# Tuning a minibinder against a DUF1244 domain-containing protein

The target, a DUF1244 domain-containing protein from Qipengyuania: MDTNTDPLDQLDDAVAAQAFRRLVRHLRHRHDAQNIDLMGLSGFCRNCLADWIIDAGFEGDKLAARELIHGMPQAEWKETRQTPATDEQLARMEASVAKNRVD

The starting binder, 78 residues long: SESKEIFRELLEKLVEAAEDGDEDKVMEILEEILEELLKRAKGSKEEIEKFMPSLKIMLDSNDNVDDMERLIEKFMKR

This is the structural model for those sequences.
């Protein structure tokens, strides 16, 4: 008997997929939240989502995955959406990354 | 300065390798950056080794050469 199953593991895949697509589109809309802001707050960002779909079996390369997540080529996102990081953003990202360890 | 130019050149190659999706090359260049930090930074070996995951995560989340250069410069100033 499996007594330690996380209820999230039983969520229907089609439901999880629709929620994921909504998350991705929401993050595209909220491009005012920079990837470095997301990293500083939560330890992951849009590019992490691209890595996660590759980990889950997406058969394209890293640039293709990033284009899928951003809704535009990575170079266009960098040029039109990404802004230079402030010192505060860098410091928050550094502190947040330390929290990602699961030791 | 010579230090700044060395790290800038390595970071430019690093970002290019990441943009190409060449993860083997990314890891090679990260090792070169580690070696240069061990020669030049004032921190302990342990502090320098703990910094490298932050640099990798920065690369994976926000692969901007100028921002990554500032991250290294801030680390080297302690």
């Amino acid at each position: 008997m499996d007594t330690n199953t996380d209820p999230l593991d039983q969520l229907d895949d089609a439901v999880a997929a629709q929620a994921f697509r909504r998350l991705v589109r929401h993050l595209r809309h909220r491009h005012d939240a920079q990837n470095i802001d997301l990293m500083g707050l939560s330890g992951f960002c849009r590019n992490c989502l691209a890595d996660w779909i590759i980990d889950a079996g997406f058969e394209g390369d890293k640039l293709a995955a990033r284009e899928l997540i951003h809704g535009m080529p990575q170079a266009e996102w960098k040029e039109t959406r990404q802004t230079p990081a402030t010192d505060e953003q860098l410091a928050r990202m550094e502190a947040s990354v330390a929290k990602n360890r699961v030791d | 300065s010579e230090s700044k130019e060395i790290f800038r050149e390595l970071l430019e190659k690093l970002v290019e390798a990441a943009e190409d999706g060449d993860e083997d090359k990314v890891m090679e260049i990260l090792e070169e950056i580690l070696e240069e930090l061990l020669k030049r930074a004032k921190g302990s070996k342990e502090e320098i080794e703990k910094f490298m995951p932050s640099l990798k995560i920065m690369l994976d989340s926000n692969d901007n050469v100028d921002d990554m250069e500032r991250l290294i410069e801030k680390f080297m100033k302690r």

The binder initially meets the target mainly through helices 3 and 4 and their connecting loop. The site includes nonpolar target residues (Ile36, Leu90, Met93, Val97), charged ones (Lys62, Arg66, Lys78, Asp87, Glu94) and a loop containing Gln82 to Ala85.

All structures and changes in binding described here are predictions, not measurements. Each step mutates the running best, initially the starting binder, and is compared with it.

## Step 1: D67I

Problem: Binder Asp67, in helix 4, lies against target Pro84 and Ala85 and hydrogen-bonds to the Ala85 backbone. How does isoleucine fare?

Solution: By the model, the mutant is less likely to bind, and it is dropped. Ile67 touches only target Ala85. Its side chain cannot hydrogen-bond, which probably makes it a poorer partner for exposed backbone.

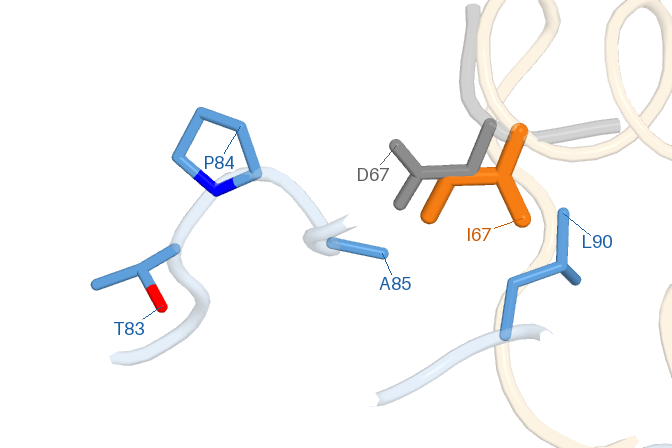
D67I near target Pro84 and Ala85, with the old side chain gray, the new one orange and target residues blue. Dashes in these pictures mark polar contacts in a single prediction; some don't hold up in repeat predictions, and the text doesn't count them.

## Step 2: E23D

Problem: In helix 2, binder Glu23 forms a salt bridge with target Lys62. What does a shorter acid do?

Solution: The predicted chance of binding holds level, so Glu23 stays. Aspartate makes the same bridge, suggesting that either length serves.

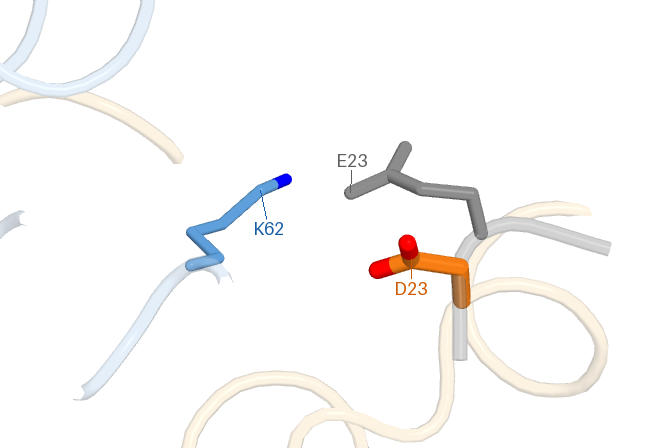
E23D beside target Lys62.

## Step 3: L71F

Problem: Binder Leu71, in helix 4, rests on target Glu94. What happens with an aromatic ring here?

Solution: The model finds this design more likely to bind, making it the running best. Phe71 touches target Met93 as well as Glu94, and binder Arg78 gains a salt bridge to Glu94. The broader ring probably covers more nonpolar surface.

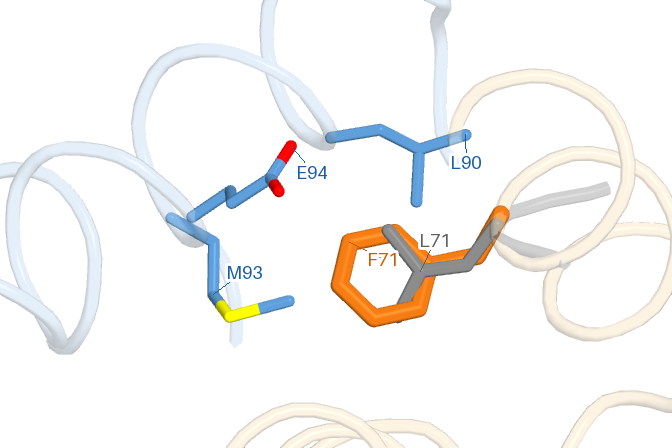
L71F with target Leu90, Met93 and Glu94.

## Step 4: I57T/M58L

Problem: In helix 3, binder Ile57 touches target Val97, while binder Met58 contacts target Ile36, Leu90 and Met93. How do threonine and leucine compare?

Solution: Binding becomes far more likely, by the model, and both mutations carry forward. Thr57 reaches target Met39, Met93 and Val97; Leu58 keeps Leu90 and Met93. Binder Ser61 now meets target Asn35, and binder Asn62 bonds to the target's Thr83 backbone. Shorter side chains may let the helix settle more snugly, but neither mutation can be credited alone.

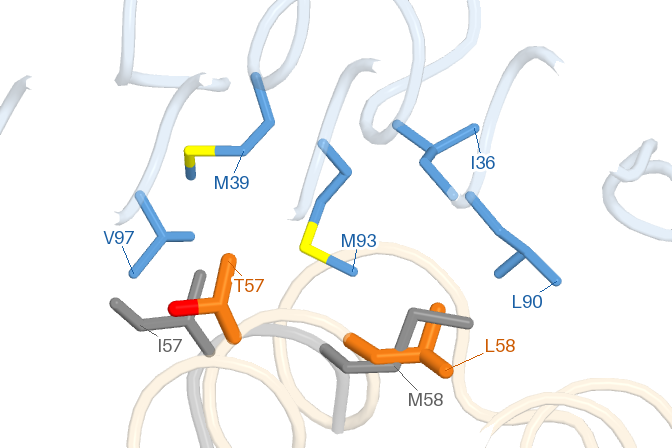
I57T/M58L among target Ile36, Met39, Leu90, Met93 and Val97.

## Step 5: S54L/R70L

Problem: Binder Ser54, in helix 3, grazes target Met93, Glu94 and Val97. Binder Arg70, in helix 4, bonds to the target's Ala85 backbone and pairs with its Asp87. What if both become leucine?

Solution: The pair leaves the design less likely to bind in the model and is discarded. Leu54 meets target Glu94 and Val97, and Leu70 meets Leu90. Arginine's polar links vanish, and binder Thr57 loses both target methionines; either loss could outweigh the new packing.

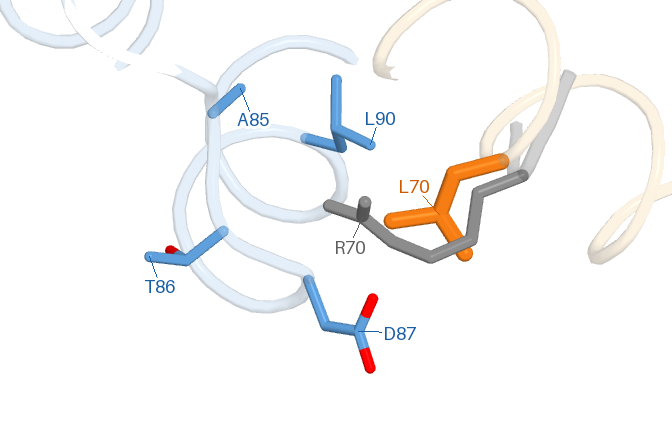
R70L near target Ala85, Asp87 and Leu90.

## Step 6: G21Q

Problem: Binder Gly21, in a loop, only brushes target Leu63. What follows from substituting glutamine?

Solution: Glycine stays, because the mutant is predicted to be less likely to bind. Gln21 packs against target Leu63 and bonds to its backbone, but binder Asp60 loses its bridge to target Arg66, and binder Asn62 its bond to target Thr83. The local gain may come at the cost of the fit elsewhere.

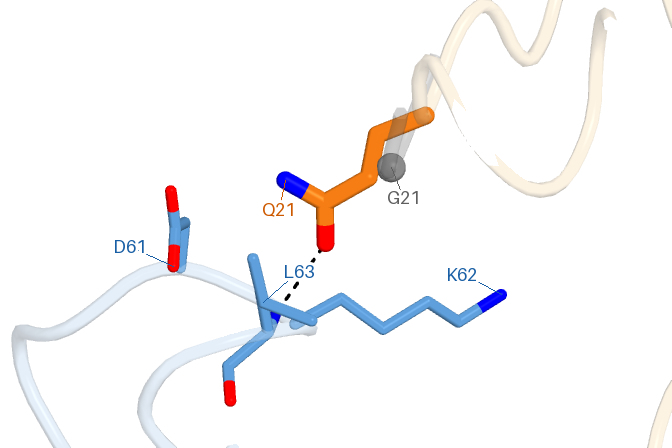
G21Q beside target Lys62 and Leu63.

## Step 7: S61A

Problem: Binder Ser61, in helix 3, sits against target Asn35. Does removing its hydroxyl matter?

Solution: The model rates binding about as likely as before, and the running best stands. Ala61 keeps the contact, so the hydroxyl seems to contribute little.

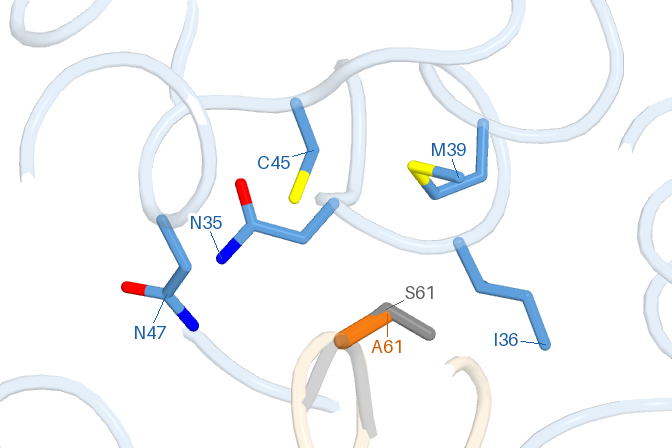
S61A near target Asn35, Ile36 and Met39.

## Step 8: S61Y/D63W

Problem: Binder Ser61 touches target Asn35. In the following loop, binder Asp63 holds target Lys78 through packing, a salt bridge and a backbone hydrogen bond. What do two large aromatics do?

Solution: The modelled likelihood of binding hardly moves, and neither is kept. Tyr61 adds hydrogen bonds to target Gln34, Lys78, Gln82 and Thr83, while Trp63 spreads over target Leu63, Gln74, Ala75 and Lys78. However, the salt bridges from binder positions 19 and 63 to target Lys78 disappear, so gains and losses may cancel.

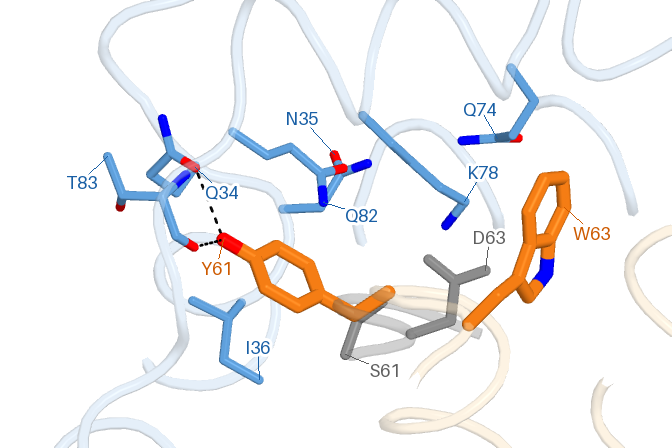
S61Y/D63W among target Gln34, Asn35, Gln74, Lys78 and Gln82.

## Step 9: S61V

Problem: Binder Ser61 still leans on target Asn35. How does a small, branched side chain compare?

Solution: With valine the design is more likely to bind, by the model, and becomes the running best. Val61 contacts target Asn35, Ile36 and Met39. Its two methyl groups apparently fill a nonpolar space that serine and alanine leave open.

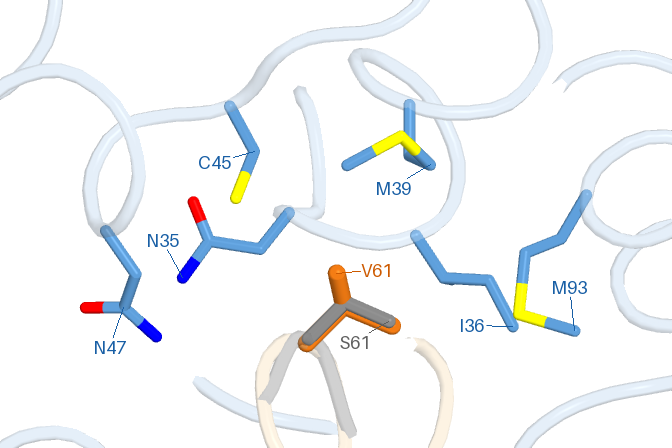
V61 replacing serine (S61V) beside target Asn35, Ile36 and Met39.

## Step 10: N62L/R70L

Problem: Binder Asn62, in the loop, touches target Gln82 and bonds to the Thr83 backbone. Binder Arg70 links to target Ala85 and Asp87. What is the effect of leucine at both?

Solution: The model makes binding far less likely, and the pair is rejected. No reliable bound arrangement emerges, so new contacts cannot be described. Removing two polar anchors at once is a plausible cause, though their shares are unknown.

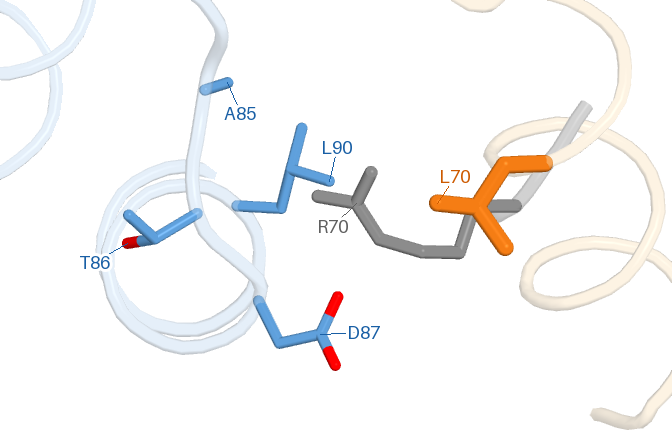
R70L with target Ala85, Thr86, Asp87 and Leu90.

## Step 11: G21I

Problem: Binder Gly21 makes only glancing contact with target Leu63. How does isoleucine fare in this loop?

Solution: This design is about equally likely to bind, by the model, so glycine remains. Ile21 packs against target Lys62 and Leu63. As with glutamine, extra contact at this edge brings no predicted benefit.

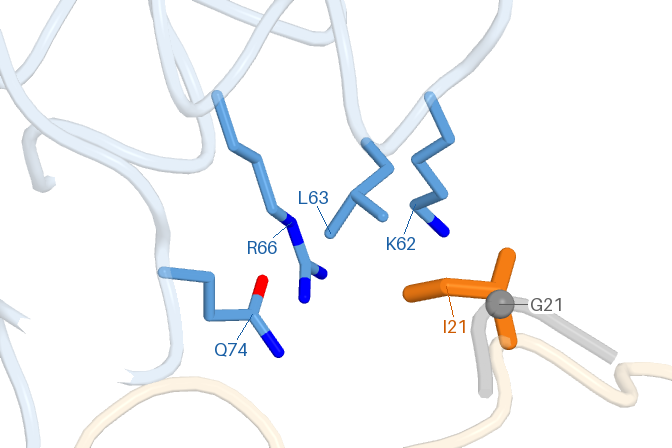
G21I near target Lys62, Leu63 and Arg66.

## Step 12: V61A/R70P

Problem: Binder Val61 contacts target Asn35, Ile36 and Met39, while binder Arg70 holds target Ala85 and Asp87. What do alanine and proline do in their places?

Solution: The result is far less likely to bind, according to the model, and is set aside. Ala61 retains only target Asn35, and Pro70 has no lasting target contact. Steps 7 and 9 suggest that alanine gives up valine's gain; proline also removes arginine's links and may distort helix 4.

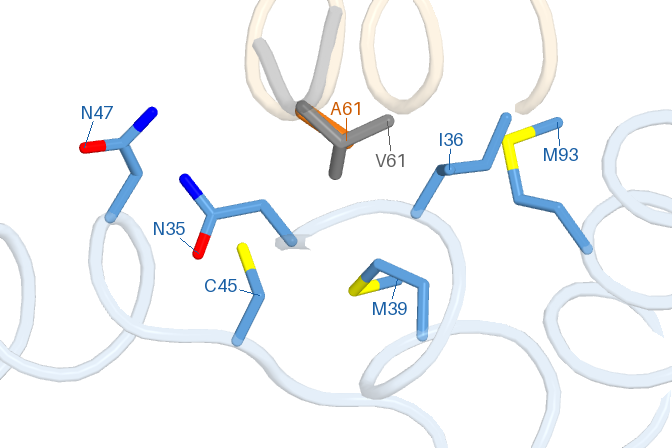
V61A beside target Asn35, Ile36 and Met39.

## Step 13: E19Q

Problem: Binder Glu19, in helix 1, forms a salt bridge with target Lys78. Does neutralizing it matter?

Solution: Predicted binding is essentially unchanged, and Glu19 is retained. Gln19 merely skims target Leu63 and Lys78, while binder Asp63 gains a hydrogen bond to target Gln82. The bridge seems dispensable or easily offset.

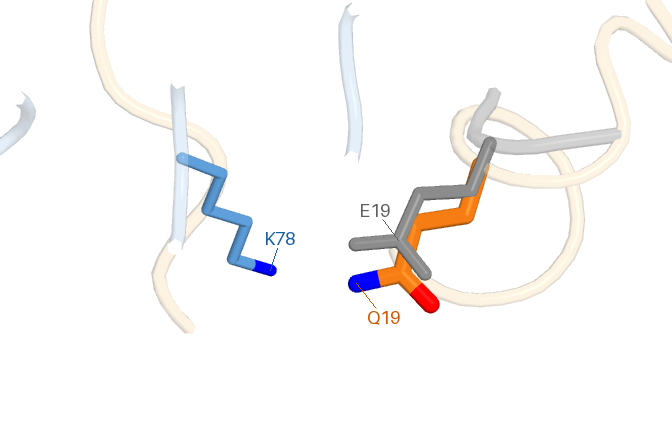
E19Q beside target Lys78.

## Step 14: L58Q

Problem: Binder Leu58, in helix 3, nestles against target Leu90 and Met93. What happens with a polar residue of similar size?

Solution: Glutamine makes the design far less likely to bind in the model, so leucine stays. Gln58 keeps only target Met93, and binder Asn62 loses its bond to target Thr83. An amide probably pays to shed water here without finding a hydrogen-bond partner.

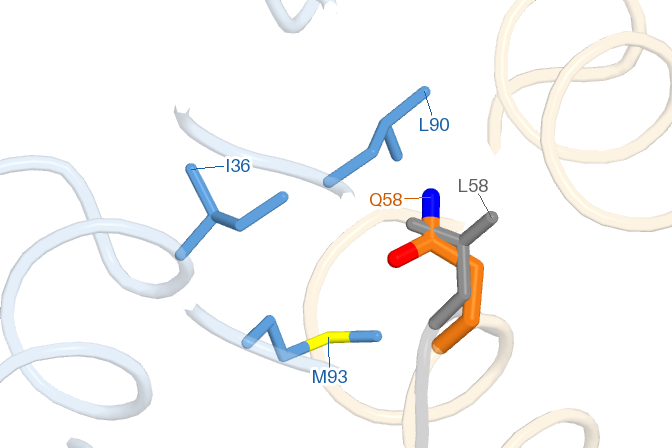
L58Q among target Ile36, Leu90 and Met93.

## Step 15: E19T/D20S

Problem: In helix 1, binder Glu19 pairs with target Lys78, and binder Asp20 grazes target Leu63. What if both acids become small and neutral?

Solution: By the model, binding is neither more nor less likely, and the running best stands. Both new residues only brush the target, and binder Asp63 again bonds to target Gln82. These charges appear peripheral.

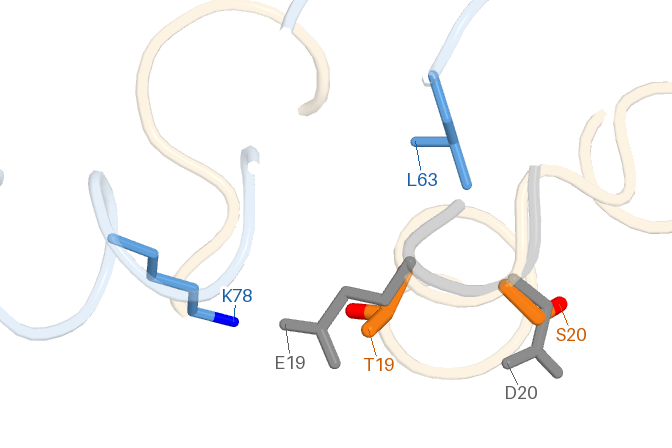
E19T/D20S near target Leu63 and Lys78.

## Step 16: N64Q

Problem: Binder Asn64, in the loop before helix 4, has no consistent target contact. What does a longer amide do?

Solution: The computed chance of binding stays about the same, and the mutation is not kept. Gln64 just reaches target Lys78 and Gln82, probably too lightly to count.

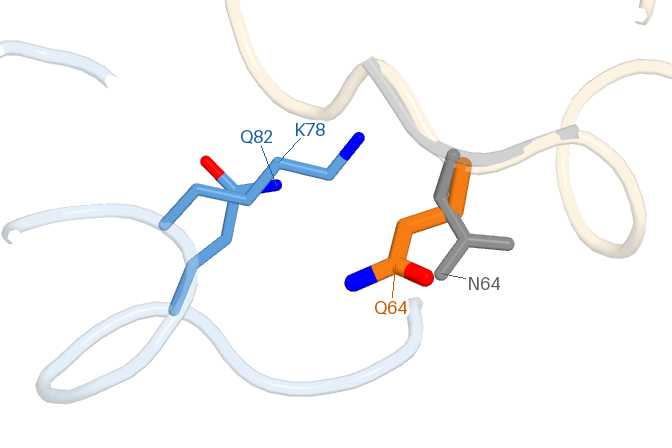
N64Q near target Lys78 and Gln82.

## Step 17: F71V

Problem: Binder Phe71, in helix 4, now covers target Leu90, Met93 and Glu94. How does valine compare?

Solution: The valine design is far less likely to bind, by the model, and is dropped. Val71 touches only target Leu90. Binder Thr57 also loses target Met39 and Met93, and binder Lys74 its bridge to target Asp87. Together with step 3, this suggests that the position needs bulk as well as nonpolar character.

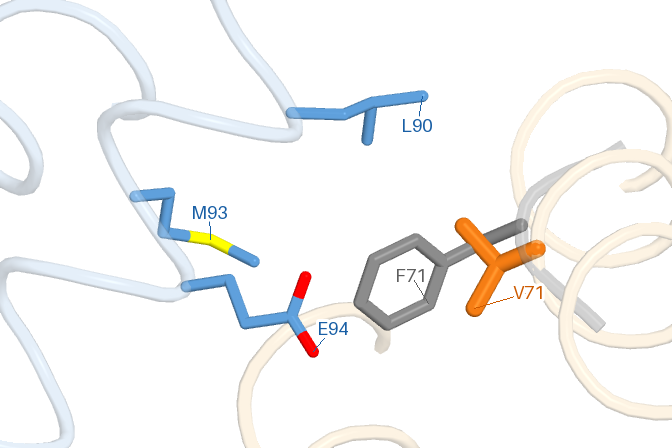
F71V with target Leu90, Met93 and Glu94.

## The final design

The best design overall comes from step 9 and carries I57T/M58L/S61V/L71F. By the model, it is far more likely to bind than the starting binder, and its interface is predicted with confidence.

Its sequence: SESKEIFRELLEKLVEAAEDGDEDKVMEILEEILEELLKRAKGSKEEIEKFMPSLKTLLDVNDNVDDMERFIEKFMKR

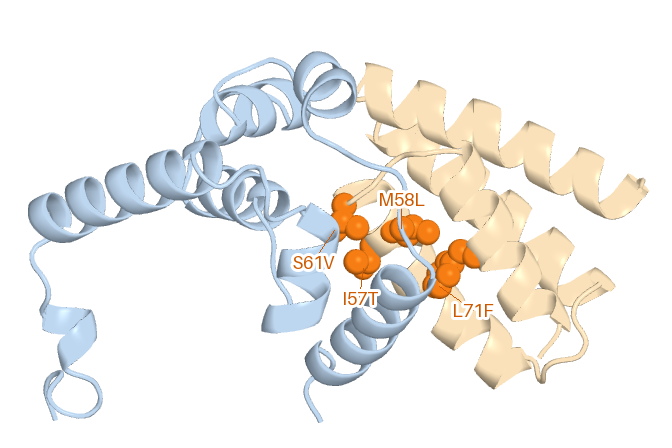
The final complex, with the target pale blue, the binder pale orange and side chains that differ from the start as orange spheres.

## What this target wants from a binder

The predictions favor a closely fitted, largely nonpolar core against target Ile36, Met39, Leu90, Met93 and Val97. On the binder, that means a large ring at 71, a nonpolar residue such as leucine at 58 and a compact, branched valine at 61. Threonine fits at 57, although it is tested only alongside Leu58.

Around that core, they favor polar binder side chains that meet the target's loop backbone and Asp87: Asp67, and probably Asn62 and Arg70, which change only in paired mutations. Binder positions 19, 20, 23 and 64 tolerate the substitutions tried, without predicted gain.

The changes to avoid, by the model, are a polar amide at binder position 58, a small residue at 71, glutamine at 21 and nonpolar replacements for the polar anchors. Extra contacts alone do not ensure better predicted binding, particularly when they displace existing ones.